Side-chain changes in a minibinder against a bacterial toxin 44 domain

The binder covers two patches on a bacterial toxin 44 domain-containing protein from Bacillota. One is a set of strands displaying a tyrosine among polar and basic side chains. The other is made of loops that present an arginine and another tyrosine. None of these binders has been made or tested; all structures and outcomes are computed.

Target sequence: MMGIDEGKIIIKNKEINDGMNSSEFISVFSSEVNSYVNGDSKRFNFINPQIINGLSLWVKIVFNKEFLRSIELKNADPTLKNSYENWSDNNVELKRKSHDEWLMNQLGQPSETKPGGINYNYTWGEILSFYDPRGGDTGILINYYKQNA

Starting binder, 66 residues: PKLSEEELDELLEEFLKKVTKPEHDNSFALDFLNDEFPDFTDEEFREVARRFLKKYRDYVDELERQ

Structure prediction before any mutation:
């Protein structure tokens, strides 16, 4: 197993974990990502989906200054794509379910279940699925507590 | 809608200062809009987002023709 329960993912044979600072991330992945900067927040979107534990996922990584704050993962299946121009509540629900299944297959029973998703709580951070009714979007979020302190 | 086309153009200009490379992926633009309009209802936000994202996509399409 890739150690997602330890907050680790592997992309292009490189491990991303809470010990990686933004300078190291850029040195490895600058050609693979587009970036957005807002104050101390640095956000990186991978240009192409990544296969992680058998699922094709869009990956967004956020640093606060030099510290890894979060990783966001979203099912990249184009048949489940949703947009403000072509909104589909059914596709949103199918995508949400796919995230929950992917998490449960790897991590087992969640620490908490809510209407919007499931949560796994760890000493280092948390892994959760989410549904954002405002943005009409759903995904998986890995949050790192050390950098949020 | 709550915003004029001119106000949306001003927002687009401000957003473009924050991205390194404009692209068709809307996630950065949506992040920006969420920060700008935290008090909008879901319906209000979706309406503004649809209009803003169209302007952004038109901008990106024009850049790619060059």
């Amino acid at each position: 197993m890739m150690g997602i329960d330890e907050g680790k993912i592997i992309i292009k044979n490189k491990e991303i974990n809470d010990g990686m600072n933004s300078s190291e991330f850029i040195s490895v992945f600058s050609s693979e990502v587009n970036s957005y900067v807002n104050g101390d927040s640095k956000r990186f979107n991978f240009i192409n989906p990544q296969i992680i534990n058998g699922l094709s996922l869009w990956v967004k990584i956020v640093f606060n200054k030099e510290f890894l704050r979060s990783i966001e993962l979203k099912n990249a299946d184009p048949t489940l794509k949703n947009s403000y121009e072509n909104w589909s509540d059914n596709n949103v629900e199918l995508k949400r379910k796919s995230h929950d299944e992917w998490l449960m297959n790897q991590l087992g029973q969640p620490s908490e279940t809510k209407p919007g998703g499931i949560n796994y709580n760890y000493t280092w951070g948390e892994i959760l699925s989410f549904y954002d009714p405002r943005g009409g979007d759903t995904g998986i979020l890995i949050n790192y507590y050390k950098q949020n302190a | 809608p709550k915003l004029s086309e001119e106000e949306l153009d001003e927002l687009l200009e401000e957003f473009l200062k924050k991205v390194t490379k404009p692209e068709h992926d809307n996630s950065f633009a949506l992040d920006f809009l969420n920060d700008e309009f935290p008090d909008f209802t879901d319906e209000e936000f979706r309406e503004v987002a649809r209009r803003f994202l169209k302007k952004y996509r038109d901008y990106v399409d024009e850049l790619e023709r060059q």

The binder's first two helices and their connecting loop lie against the target's strands around Ser35, Tyr36 and Arg43. Its next loop and third helix meet the target's Arg134, Pro133 and Tyr84. Each trial alters the working design, meaning the best binder so far, and is compared with it.

The first trial puts histidine in place of Phe28, which rests on target Asn34, Ser35, Tyr36, Arg43 and Asn45 from the second helix. Under this variant, interaction with the target is predicted to be essentially unaffected. Histidine keeps these contacts except Arg43 and hydrogen bonds to Asn45, suggesting that another flat ring can serve. Phenylalanine stays.

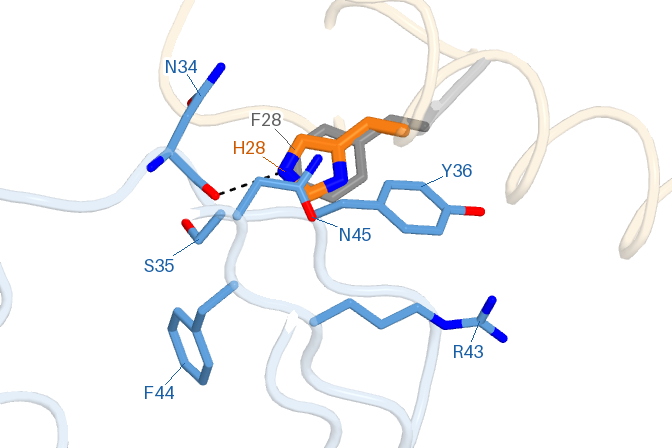
Histidine (orange) in place of binder Phe28 (gray), with target residues including Tyr36, Arg43 and Asn45 in blue. The close-ups each come from a single predicted structure, whose polar contacts are dashed; the text follows the consensus of the predictions, so the two can differ.

The second trial puts methionine in place of Phe28 and glutamate in place of Phe37, a loop residue whose backbone hydrogen bonds to target Arg134. Introducing the pair is expected to lower binding sharply. No reliable bound arrangement emerges, so the loss of either ring could be responsible.

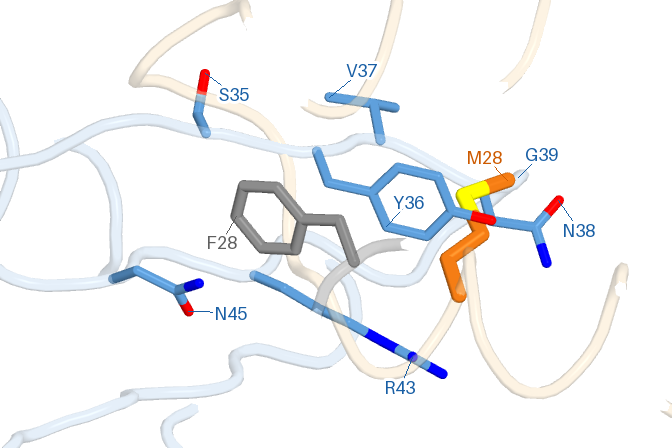
Methionine in place of Phe28, overlaid on the earlier pose near target Tyr36, Arg43 and Asn45.

Next come valine in place of Phe28 and serine in place of Phe45, which leans on target Arg134 from the third helix. Relative to the working design, these changes are modelled as highly detrimental. The binder's placement becomes uncertain, perhaps because smaller side chains leave gaps at both patches.

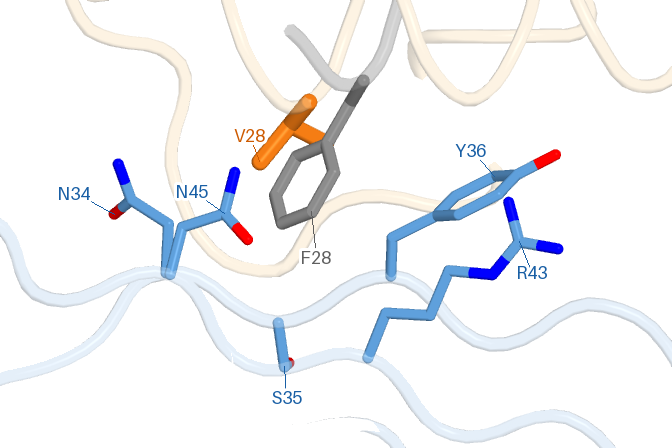
Valine in place of Phe28, beside target Ser35, Tyr36 and Asn45.

The fourth trial has isoleucine in place of Lys18 and serine in place of Val19. Lys18, in the first helix, touches target Tyr36, pairs its backbone with Val37 and hydrogen bonds to Asn38; Val19 only grazes target Ser35 and Tyr36. Interaction is predicted to be strongly disfavoured. There is no dependable structure to explain why.

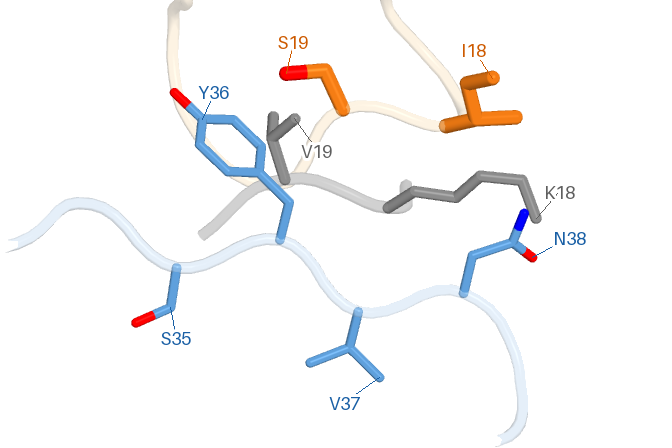
Isoleucine and serine in place of Lys18 and Val19, along target Ser35 to Asn38.

Asparagine in place of the same Lys18 is then tried alone. It is expected to leave binding about intact. Asparagine keeps the backbone pairing and lies against target Tyr36 and Val37 without bonding to Asn38, so that bond seems dispensable in this setting. The working design keeps lysine.

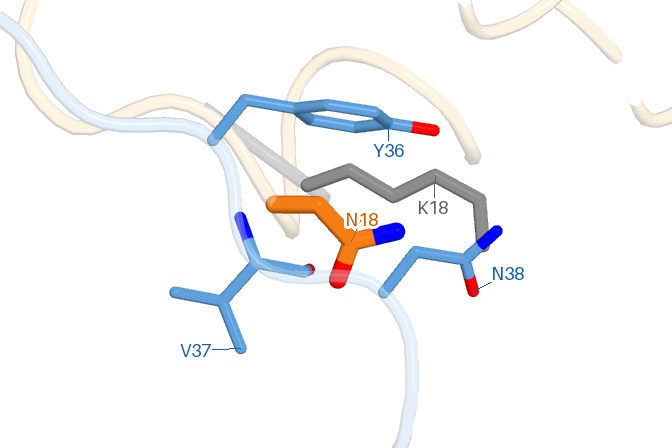
Asparagine in place of Lys18, with target Tyr36, Val37 and Asn38.

The sixth trial puts serine in place of Arg46, which reaches from the third helix to hydrogen bond with the backbone of target Pro133. This change is computed to be very detrimental. The binder finds no clear position, and serine is probably too short to reach the carbonyl that arginine holds.

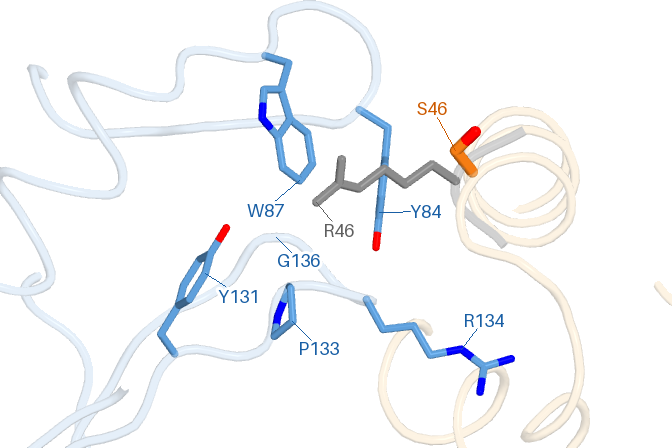
Serine in place of Arg46, overlaid on the earlier pose near target Trp87, Pro133 and Arg134.

The seventh pairs phenylalanine in place of Lys18, beside target Tyr36, with glutamine in place of Pro38, whose backbone hydrogen bonds to target Arg134. Interaction is predicted to be heavily disfavoured. The complex is poorly defined, and the two effects cannot be separated.

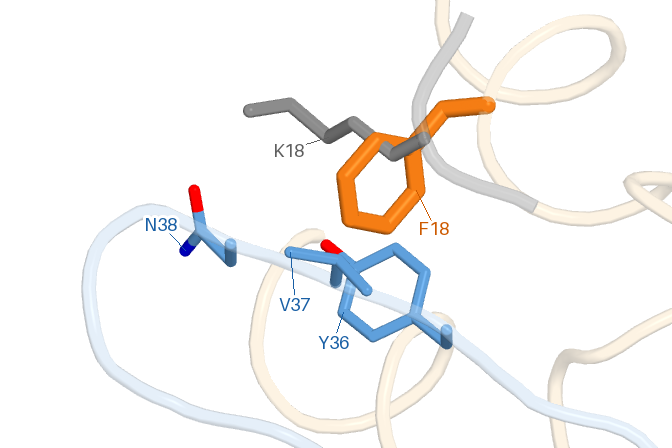
Phenylalanine in place of Lys18, overlaid on the earlier pose beside target Tyr36, Val37 and Asn38.

The eighth puts leucine in place of both Phe37 and Asp39, in the loop facing target Arg134. Asp39 has no lasting target contact. Introducing the leucines is expected to lower binding greatly. No trustworthy arrangement results; the loop may lose the shape that presents its backbone to the arginine.

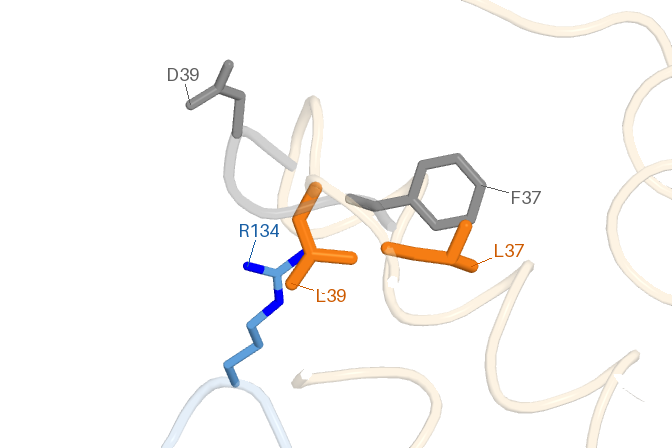
Leucines in place of Phe37 and Asp39, overlaid on the earlier pose near target Arg134.

The ninth puts tyrosine in place of both Val19, at the edge of the strand patch, and Asp42, a third-helix residue lying against target Arg134. The pair is modelled as severely detrimental. Either ring might be too bulky, but the complex is too uncertain to show this.

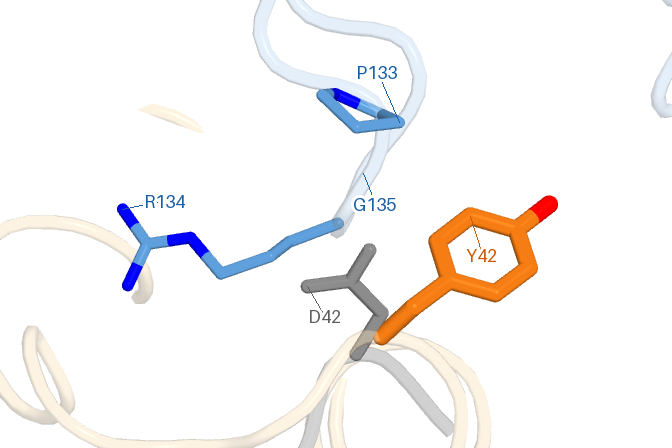
Tyrosine in place of Asp42, with target Pro133, Arg134 and Gly135.

The tenth has asparagine in place of Phe28 and valine in place of Phe45, altering the rings on the target's strands and on its Arg134. Interaction is predicted to be strongly disfavoured. The binder has no settled position, plausibly because neither replacement supplies a broad packing face.

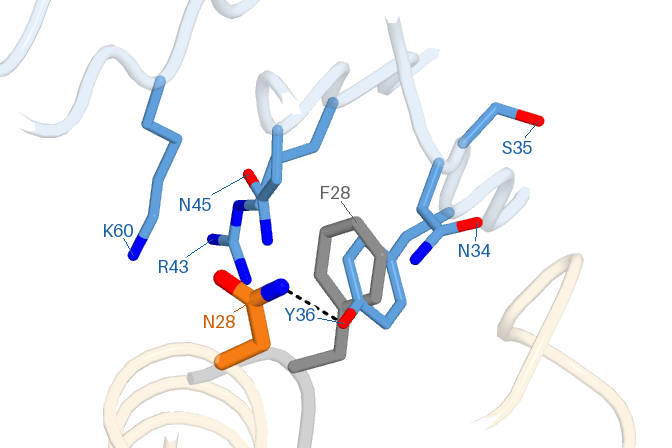
Asparagine in place of Phe28, near target Tyr36, Arg43, Asn45 and Lys60.

The eleventh puts tyrosine in place of Pro38, the loop proline whose backbone meets target Arg134. Introducing it is expected to lower binding steeply. No reliable complex is obtained. Since any residue offers a backbone carbonyl, proline's contribution is probably to restrain the loop.

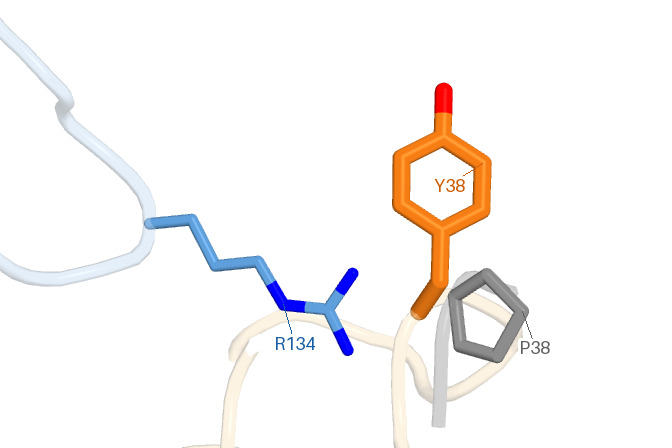
Tyrosine in place of Pro38, overlaid on the earlier pose beside target Arg134.

The twelfth has isoleucine in place of Val19, which skims target Tyr36, and arginine in place of Asp42, which touches target Arg134. Together they are predicted to be highly beneficial, and both enter the working design. Ile19 now rests on target Tyr36, Arg42 on target Pro133, and Lys18 on target Asn38. Longer side chains may fill out both patches, although neither change can be credited alone.

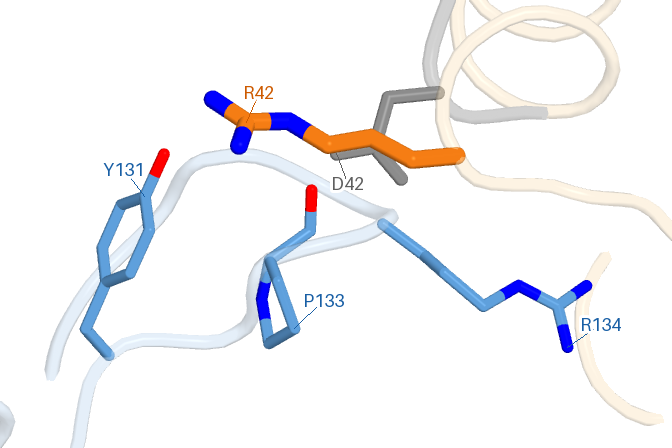
Arginine in place of Asp42, with target Tyr131, Pro133 and Arg134.

The thirteenth puts leucine in place of Phe45, which now covers target Arg134 and Gly135. Under this variant, interaction is computed to be greatly disfavoured. The binder cannot be placed with confidence. Hydrophobic character alone appears insufficient, and a flat aromatic face may better suit the arginine and its neighbouring glycine.

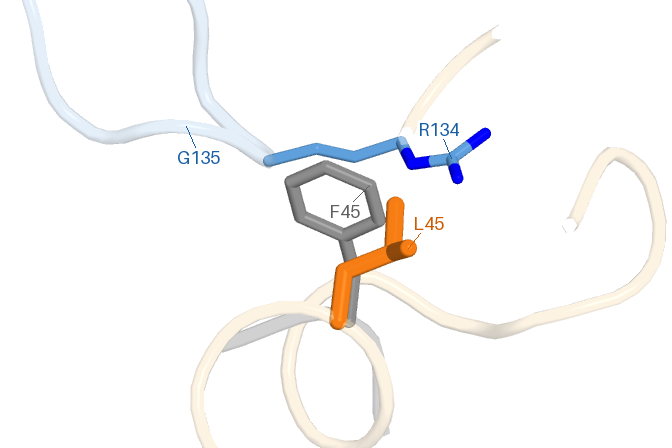
Leucine in place of Phe45, overlaid on the earlier pose by target Arg134 and Gly135.

The fourteenth puts glutamine in place of Lys18, which both touches and hydrogen bonds to target Asn38. Introducing it is predicted to lower binding by a wide margin. Glutamine keeps the contacts with target Tyr36 and Val37 but loses Asn38. Asparagine gave up that hydrogen bond harmlessly in an earlier background, so the contacts do not fully explain this result.

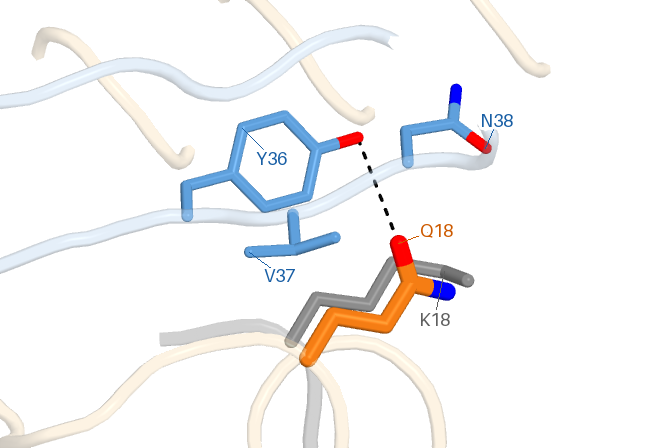
Glutamine in place of Lys18, with target Tyr36, Val37 and Asn38.

The fifteenth puts serine in place of Thr20, a loop residue that hydrogen bonds to the backbone of target Ser35 through both backbone and side chain. The change is modelled as beneficial and is carried forward. Serine keeps these bonds and settles against Ser35, while binder Ala49 gains contact with target Tyr84. Removing the methyl group may allow a closer fit while preserving the hydroxyl.

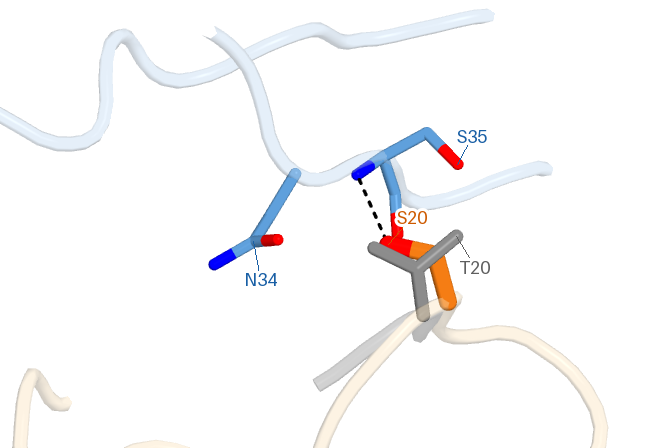
Serine in place of Thr20, beside target Asn34 and Ser35.

The sixteenth has glutamate in place of Asp31 and methionine in place of Arg50. Asp31, in the second helix, lies against target Tyr36 and Arg43 and forms salt bridges with Arg43 and Lys60; Arg50, in the third, brushes target Tyr84. Interaction is predicted to be strongly disfavoured. Met50 rests on Tyr84, and Glu31 keeps the salt bridges but leaves Tyr36 and approaches target Glu72. Binder Arg46 also loses its bonds to the target's backbone. That loss and repulsion between the glutamates may contribute, though neither change is isolated.

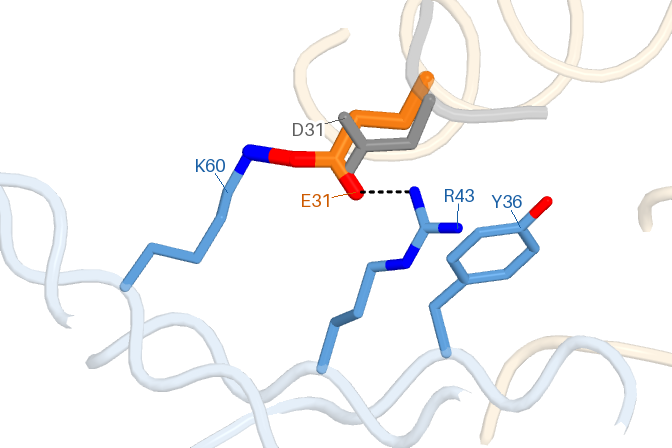
Glutamate in place of Asp31, with target Tyr36, Arg43 and Lys60.

The seventeenth has valine in place of Lys2, which makes no lasting target contact, and threonine in place of Glu23, a loop residue hydrogen bonded to target Asn34. Introducing them is expected to raise binding, and both are kept. Val2 stays clear of the target and Thr23 only grazes Asn34, so their own contacts do not explain the gain. The effect may be indirect, as binder Ser27, Arg42 and Phe45 gain contacts with target Asn45, Arg134 and Gly135 respectively.

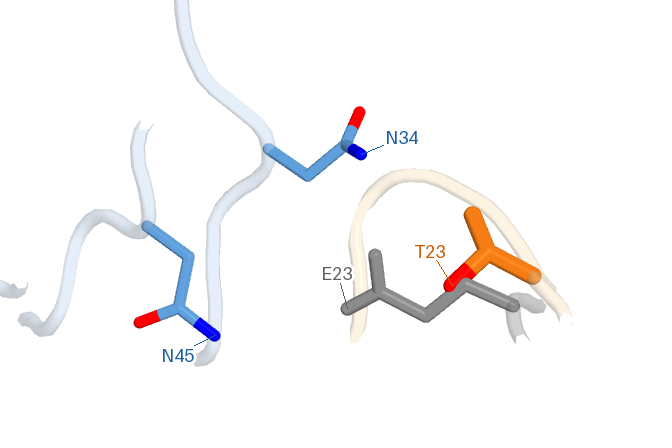
Threonine in place of Glu23, with target Asn34 and Asn45.

The best design overall carries Val2, Ile19, Ser20, Thr23 and Arg42. It is predicted to bind far better than the start, with a confidently modelled interface.

Final sequence: PVLSEEELDELLEEFLKKISKPTHDNSFALDFLNDEFPDFTREEFREVARRFLKKYRDYVDELERQ

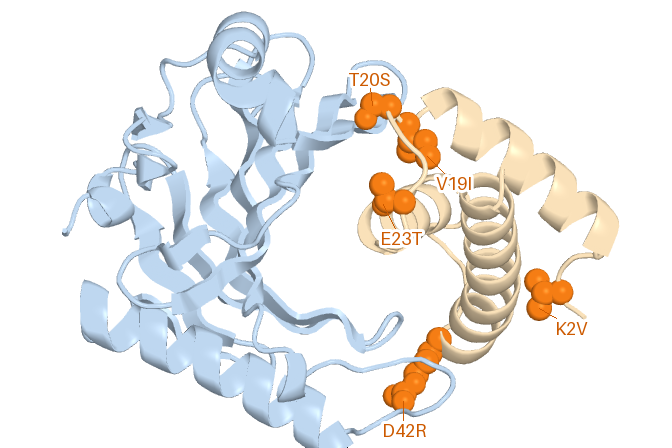
The whole final complex, with the target pale blue, the binder pale orange and side chains that differ from the start as orange spheres.

On the target's strands, the predictions favour a flat ring at binder position 28 and aspartate at 31, paired with target Arg43 and Lys60. They also favour backbone pairing through binder Lys18 and a small, hydroxyl-bearing Ser20, while binder Phe15, Ile19 and Phe32 gather around target Tyr36.

At the target's loops, they favour surrounding Arg134 with the backbone of the binder's Phe37 and Pro38 and the ring of its Phe45. Binder Arg46 supplies a long hydrogen-bond donor to the target's backbone, and Arg42 is favoured in company with Ile19. The predictions argue against glutamine at 18, tyrosine at 38, leucine at 45 and serine at 46, and, less certainly, against a longer acid at 31 or non-aromatic side chains at 28 and 37.